Editing a minibinder against an NTF2 fold immunity protein

The target was an NTF2 fold immunity protein from Shewanella chilikensis.

Target sequence: MYSSEYFSVLYGFISEMHSWELKYFPLITEASSSDDLEMKESARNELLGIFDKYLTRKERKYGRQVSLSCSEPPEYSPDERVVTVEELKGKVIVVTEQLHGFKNQFRYILHSRGGGWKIDRKDRYSDFEGKWSKVNL

Starting binder: MRFFFELKDPKTGKTVEIVFDAGVEGELYPIVAEAAEALGLDEETIRYQLRELLAKIENARRRQ

Predicted structure:
Amino acid sequence: MYSSEYFSVLYGFISEMHSWELKYFPLITEASSSDDLEMKESARNELLGIFDKYLTRKERKYGRQVSLSCSEPPEYSPDERVVTVEELKGKVIVVTEQLHGFKNQFRYILHSRGGGWKIDRKDRYSDFEGKWSKVNL
Amino acid sequence: MRFFFELKDPKTGKTVEIVFDAGVEGELYPIVAEAAEALGLDEETIRYQLRELLAKIENARRRQ
């Protein structure tokens, strides 16, 4: 049985992604600035810093770090609720539910790394298809 | 809910910004197709870059 440190990693990531979306959605979409390219580069660099802190190191070919995306309200919610936890050898699977917005269910797979935890993968449950599908972080 | 995303030409790195309001706007694809035509992207590239966003929007509309 592992310590609950992986919850701190998961919610830390969710919180920083939430804050990133709150900060950058209006800066990119509503500001009439001649520095739009500079603002988007700042957003991408900050996002990569969050990824470096919380995610496993691997090539991620797609996602908001490559083609920026964010939403209003933020896609990540600080009040995301844990539904299930499954502890396996070297990994933990956490299912969450958003309490508002699209009311999505997510599945996060965390790996043990260097005495701590990193998020490796995110899935989303499709009510229509009745299954989990991999999504970008 | 409003979405911002970059539609990117992988050869040049040029982007077109798209803002889409899932609660008001009816069809995302025509908006994306116009932007992609401006960049010279083919339909396969467009669908590939937007698959996740389209799924999110459809799920939101079904849950309304």

All structures and effects on binding were computed rather than measured.

The first variant was R2K+F3L+E17D+G23V. R2 lay against target F25 and held target E72 through backbone hydrogen bonding and a salt bridge. F3 touched target S71 and F102, E17 paired with target K40, and G23 had no stable contact. The edits left the predicted stability of the complex about unchanged. K2 kept the backbone pairing without the salt bridge, L3 only grazed the target, and D17 still paired with target K40. The lost contacts were probably dispensable or offset, and the starting binder remained the reference.

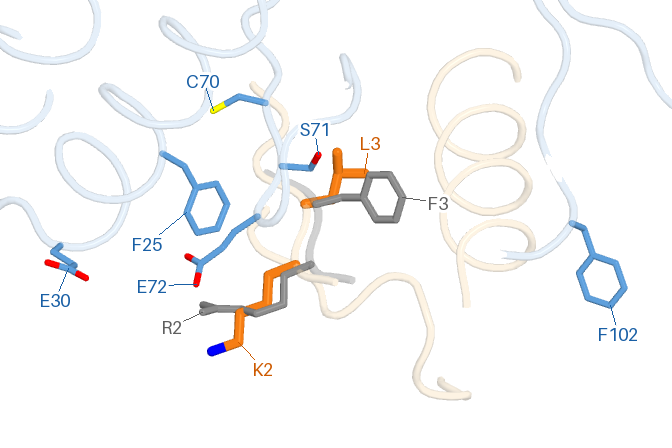
R2K and F3L near target F25, S71 and E72, with old side chains gray, new ones orange and target residues blue. Here and below, any dashes link polar atoms that lie close in one sampled model; the text follows the consensus of the predictions, so the two can differ.

The next variant was R2A+F4L+E6M+R62K. Like R2, F4 and E6 belonged to the binder's first strand, whose backbone paired with the target's. F4 nestled among target F25, I28, T29, L68 and C70, E6 formed a salt bridge with target R44, and R62 made no lasting contact. What followed was a large predicted impairment of binding. The binder could not be placed reliably, possibly because the strand had lost both an aromatic anchor and its charge pairs.

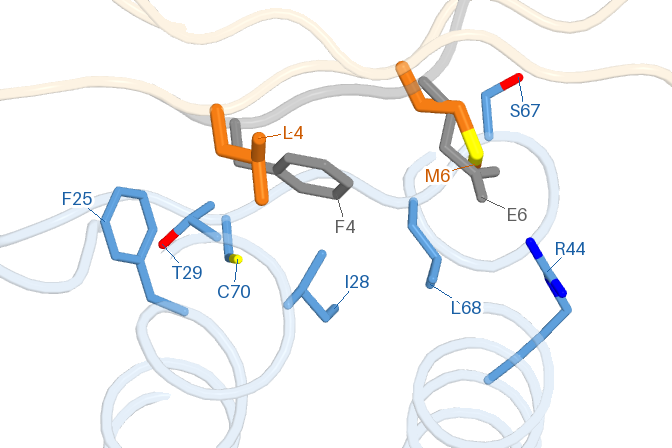
F4L and E6M laid onto the reference pose, near target F25, I28, R44 and L68.

R2H+F3W+F5R+K8Q altered the same strand. Besides R2 and F3, it replaced F5, which touched target S69, and K8, which hydrogen-bonded to the backbone of target V66. Once these edits were introduced, the predicted interaction weakened sharply. No dependable pose emerged, so the cause could not be located.

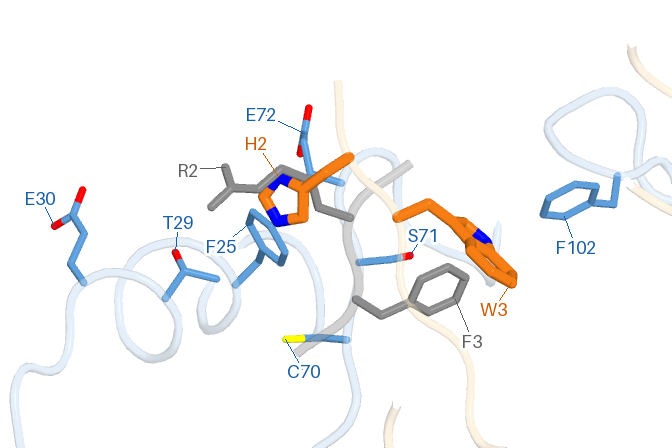
R2H and F3W near target F25, S71, E72 and F102.

F4V+E52K changed the ring beside target F25 and L68, and a glutamate in the binder's second helix that touched target V135 and hydrogen-bonded to target N136. Next to the reference, this variant was predicted to bind far worse, and its position was uncertain. Valine may have been too small to fill the hydrophobic patch, although the charge reversal could also have been responsible.

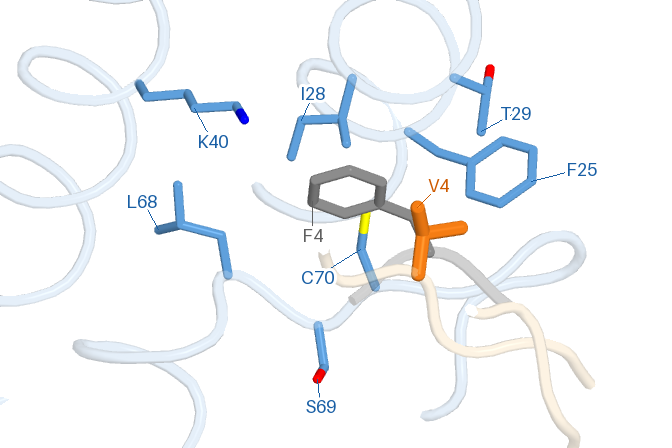
F4V near target F25, I28, L68 and C70.

K56R+R63N lay in the second helix, where K56 formed a salt bridge with target E75 and R63 with target D127. The predicted effect was favorable for binding. R56 kept its partner, N63 rested against target K103, and binder R62 now paired with target D127. Arginine's broad guanidinium group may have suited target E75, but the edits were not tested separately. This variant became the reference.

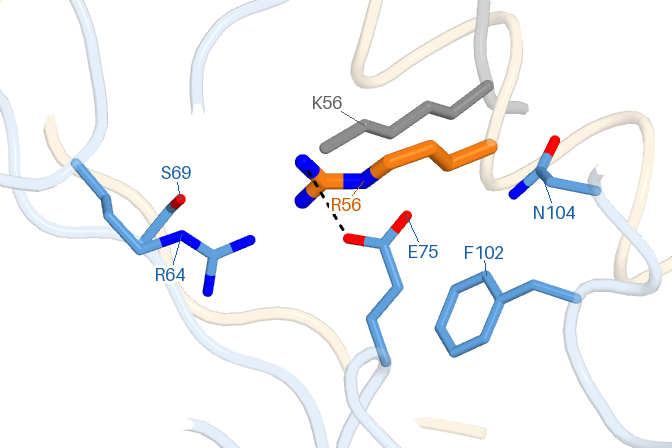
K56R near target R64, S69 and E75.

F4Y+A60T involved the ring in the hydrophobic patch and an alanine touching target F102. The modelled complex was about as stable as before. Y4 kept the ring's contacts and reached target K40, while T60 touched target E75 and binder E6 lost its salt bridge to target K40. The patch apparently had room for a hydroxyl, but the reference stayed as it was.

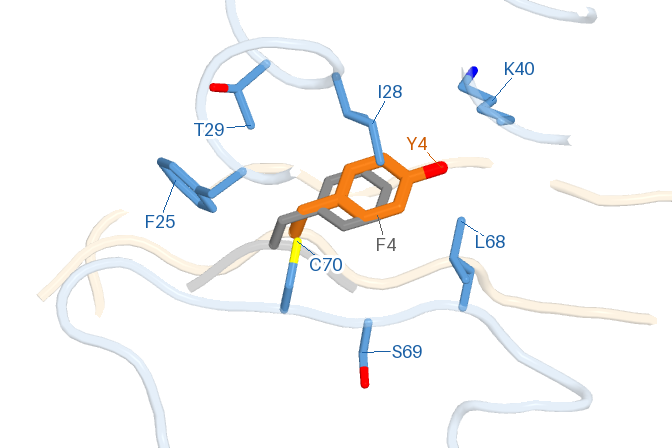
F4Y near target F25, I28, K40 and L68.

In E6K+R62Q, the outgoing E6 formed salt bridges with target K40 and R44, and R62 with target D127. The predicted consequence was a severe loss of binding, with no reliable pose. A lysine facing positive target side chains would be expected to repel them, and the loss of the R62 charge pair may have added to the cost.

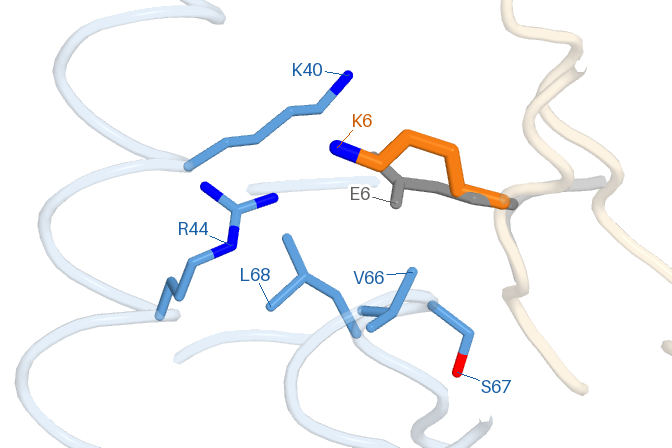
E6K near target K40, R44 and L68.

Y48H+A55S replaced a tyrosine resting on target Y62 and an alanine that just reached target R124. With these edits, the predicted interaction strengthened. H48 stayed against target Y62, S55 hydrogen-bonded to target R124, and binder R56 gained a hydrogen bond to the backbone of target N136. A small hydroxyl side chain plausibly suited this polar surface, though histidine may also have contributed. Both edits were carried forward.

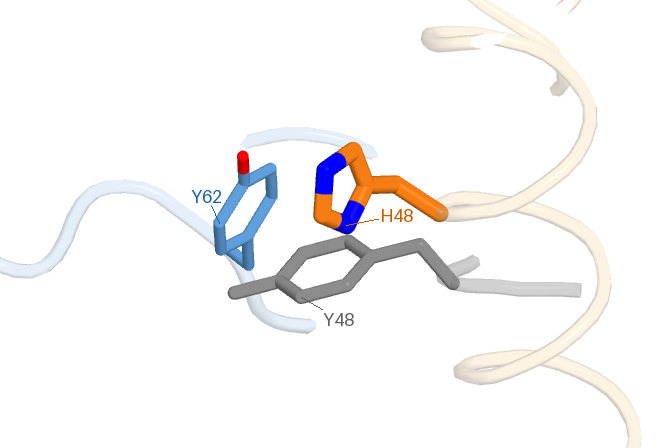
Y48H beside target Y62.

E17K+V19Y lay in the binder's second strand. E17 paired with target K40 near the like-charged target D36, and V19 touched target T29. The variant was predicted to bind far worse than the reference. K17 paired with target D36 and Y19 still touched target T29, but the binder shifted, and E6 lost its bonds to target R44, S67 and L68. The exchange of charge partners or the bulkier ring may have pulled the first strand out of place.

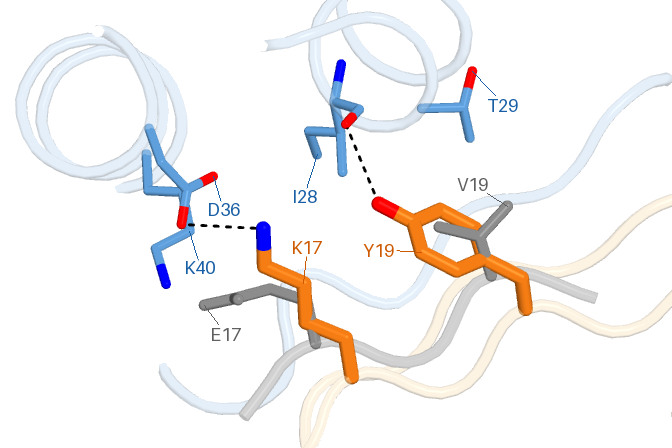
E17K and V19Y near target T29, D36 and K40.

R2D+F4Y+E6W+R62H changed the strand residues paired with target E72, C70 and L68, along with R62, which in this reference touched target P73 and hydrogen-bonded to target P74 and H100. The computed effect on binding was strongly unfavorable, and no trustworthy pose was found. F4Y had been tolerated earlier, so likelier causes were an acid beside target E72, the loss of the E6 charge, or the shorter side chain at position 62.

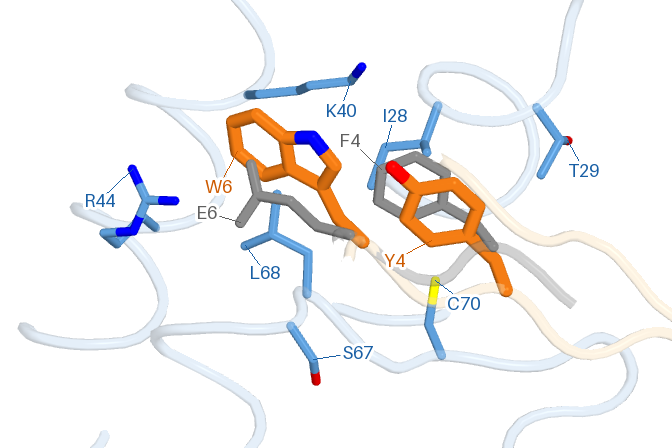
F4Y and E6W near target I28, K40, R44 and L68.

E58D+R61K replaced E58, which touched target R124 and made a backbone hydrogen bond with target N104, and R61, which lay on target F102. The edits destabilized the predicted complex. D58 formed a salt bridge with target R124, but K61 scarcely reached target F102, and binder S55, R56 and N59 lost hydrogen bonds. Those losses may together have outweighed the new charge pair.

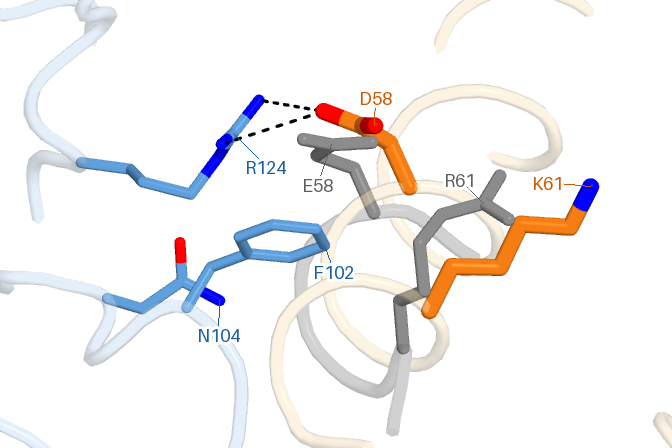
E58D and R61K near target F102, N104 and R124.

The binder was next changed by F3N+R56K+E58L+N59R. F3 touched target S71, R56 bonded to target E75, N136 and L137, E58 touched target R124, and N59 hydrogen-bonded to target E75, Q98 and R124. Predicted binding was greatly impaired, and the pose was unresolved. The helix edits probably dismantled a polar network, with R59 bringing a positive charge toward target R124.

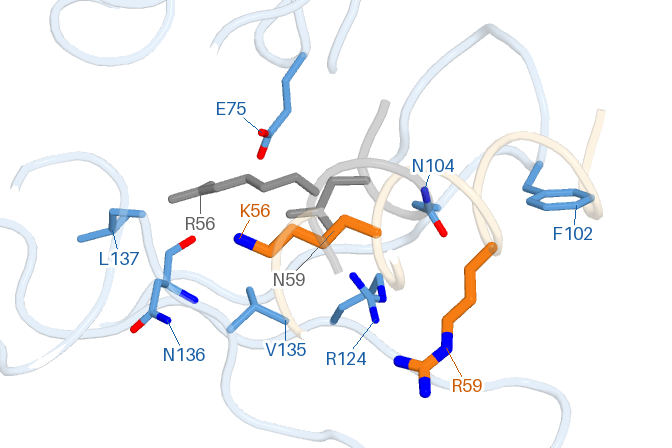
N59R and R56K laid onto the reference pose, near target E75, R124 and N136.

E52D+A60Q shortened a side chain hydrogen-bonded to target N136 and lengthened one touching target E75. Once it was introduced, the modelled interaction weakened. D52 kept its partner and Q60 added hydrogen bonds to target S71 and P73, but binder R56 lost its bond to target N136, and binder V19 and R62 lost some packing. The contacts did not clearly explain the decline.

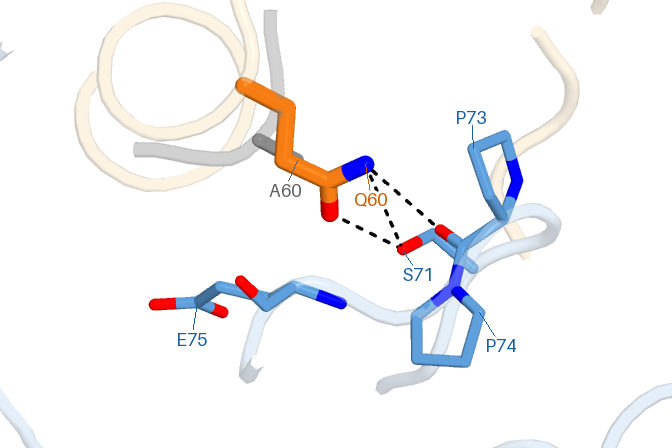
A60Q near target S71, P73 and E75.

R2F+R62K replaced the arginine lying on target F25 and the one bonded to target P74 and H100. Compared with the reference, the variant was predicted to bind much worse. F2 preserved the local contacts, but K62 found no stable partner, the binder moved, and E6 again lost its hold on target R44, S67 and L68. Lysine perhaps could not reproduce arginine's hydrogen bonding, though an effect of F2 could not be excluded.

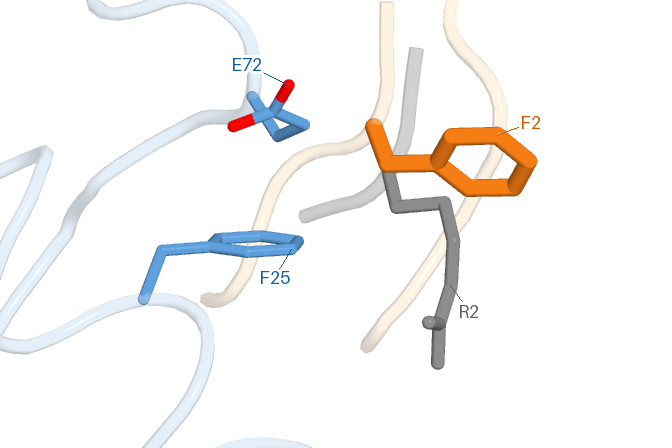
R2F near target F25 and E72.

F4Y+E17D returned to the ring beside target F25 and L68 and the acid paired with target K40. The predicted effect was favorable. Y4 added contact with target S69, D17 kept the salt bridge, and binder E6 now also pressed against target K40. Both edits preserved the side chain's character and may have tightened the fit. Each had appeared in a neutral variant, so the benefit apparently depended on context. This became the reference.

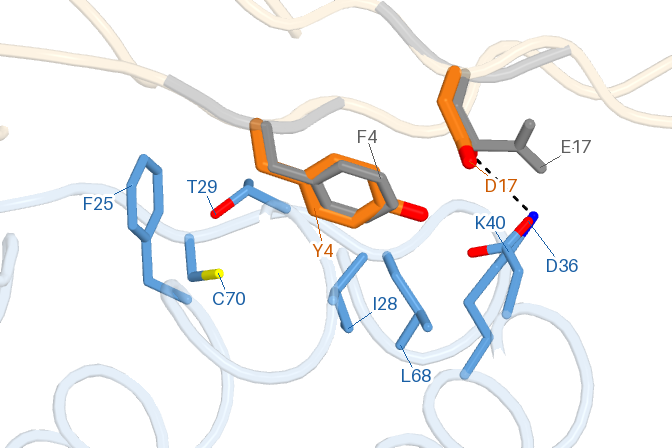
F4Y and E17D near target F25, D36, K40 and L68.

L28I+Y29R lay in the binder's first helix, where neither residue had steady contact with the target. The edits greatly destabilized the modelled complex. The new residues made no such contact either, yet the binder shifted and F5 and E6 lost contact with target S69 and S67, respectively. The helix may have been needed to support the binding strand.

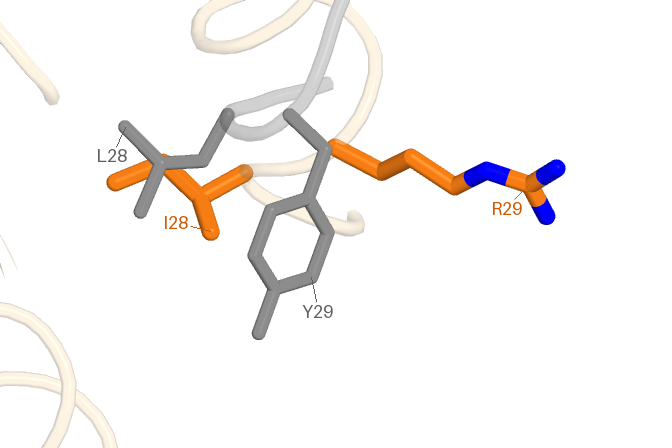
L28I and Y29R, with no target residue close enough to be drawn.

R61M+Q64E changed an arginine lying on target F102 and a terminal glutamine that only brushed it. Essentially no net effect on binding was predicted. M61 maintained the packing and E64 made no stable contact, suggesting that position 61 did not need a charge to cover the ring. The reference was retained.

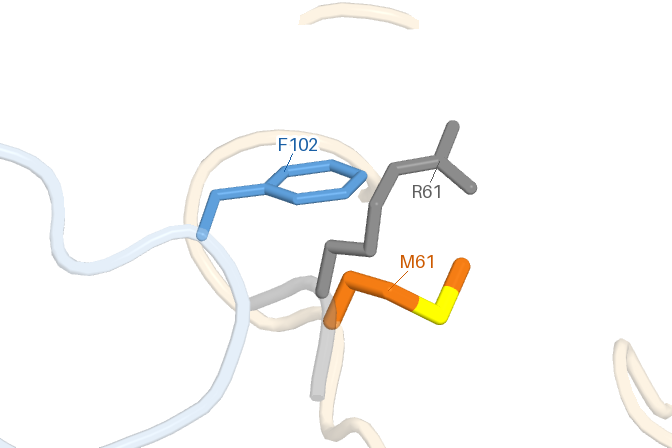
R61M beside target F102.

In F3M+T15S+V16I+E58D, F3 had touched target S71, T15 had hydrogen-bonded to target K40, V16 had no steady partner, and E58 had rested on target R124. With these edits in place, the predicted interaction strengthened. M3 and S15 kept their contacts, and D58 paired with target R124, replacing the hydrogen bonding from binder S55. Binder E44 and Q49 gained hydrogen bonds to target Y62 and S67, respectively. Because E58D had also appeared in a poorer variant, the gain probably reflected the combination, which became the reference.

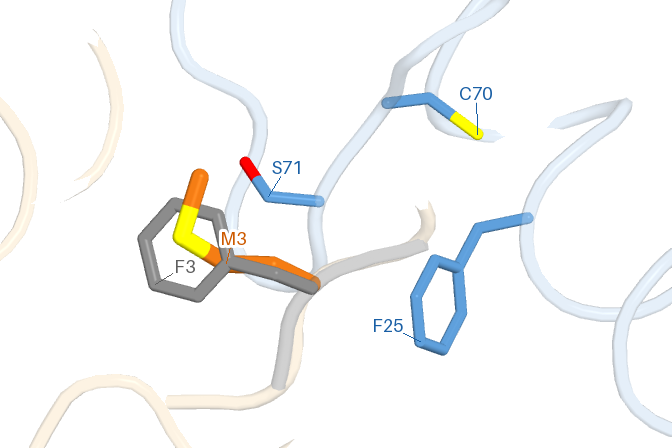
F3M near target F25, C70 and S71.

I31T+L39V changed first-helix residues with no stable target contacts. Next to the reference, this variant was predicted to bind far worse. The new side chains also stayed clear of the target, while binder S15 lost its hydrogen bond to target K40 and D17 its packing there. Smaller or more polar residues may have loosened the binder's core, but the contacts alone did not explain so large a drop.

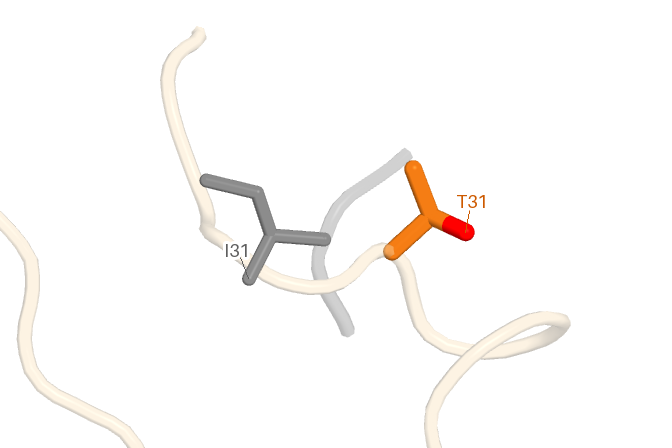
I31T, with the old binder laid onto the new pose and no target residue close enough to be drawn.

The best design combined F3M+F4Y+T15S+V16I+E17D+Y48H+A55S+K56R+E58D+R63N. It had a confidently modelled interface and was predicted to bind far better than the starting binder.

Final binder: MRMYFELKDPKTGKSIDIVFDAGVEGELYPIVAEAAEALGLDEETIRHQLRELLSRIDNARRNQ

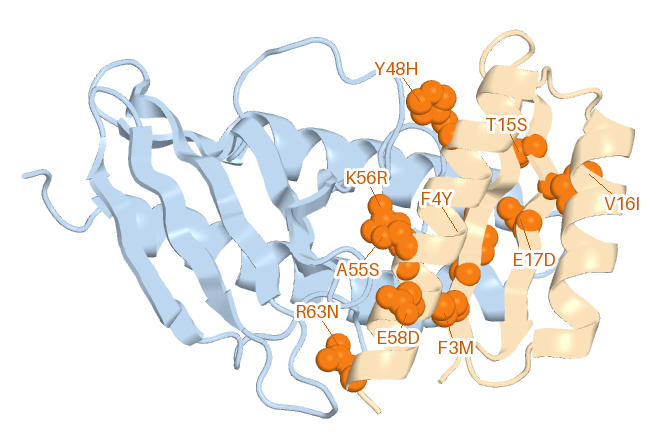
The final complex, with the target pale blue, the binder pale orange and side chains that differ from the start as orange spheres.

The predictions favored a binder whose first strand paired with target L68, C70 and E72 through positions 6, 4 and 2. They favored an aromatic ring at position 4, against target F25, I28 and L68, and acids at positions 6 and 17, facing the basic patch of target K40 and R44. Position 2 accepted arginine or lysine, and position 3 accepted phenylalanine, leucine or methionine.

Along the second helix, the favored side chains were mostly polar: histidine at 48 against target Y62, glutamate at 52 by target N136, arginine at 56 for target E75, an acid at 58 for target R124, asparagine at 59 by target N104, and arginine at 62 by target F102 and D127. Since edits always came in groups, these preferences remained inferences. The predictions argued against a smaller side chain at position 4, loss of the negative charge at 6 or 17, replacement of R62, and disturbance of the hydrophobic residues of the first helix, even those away from the target.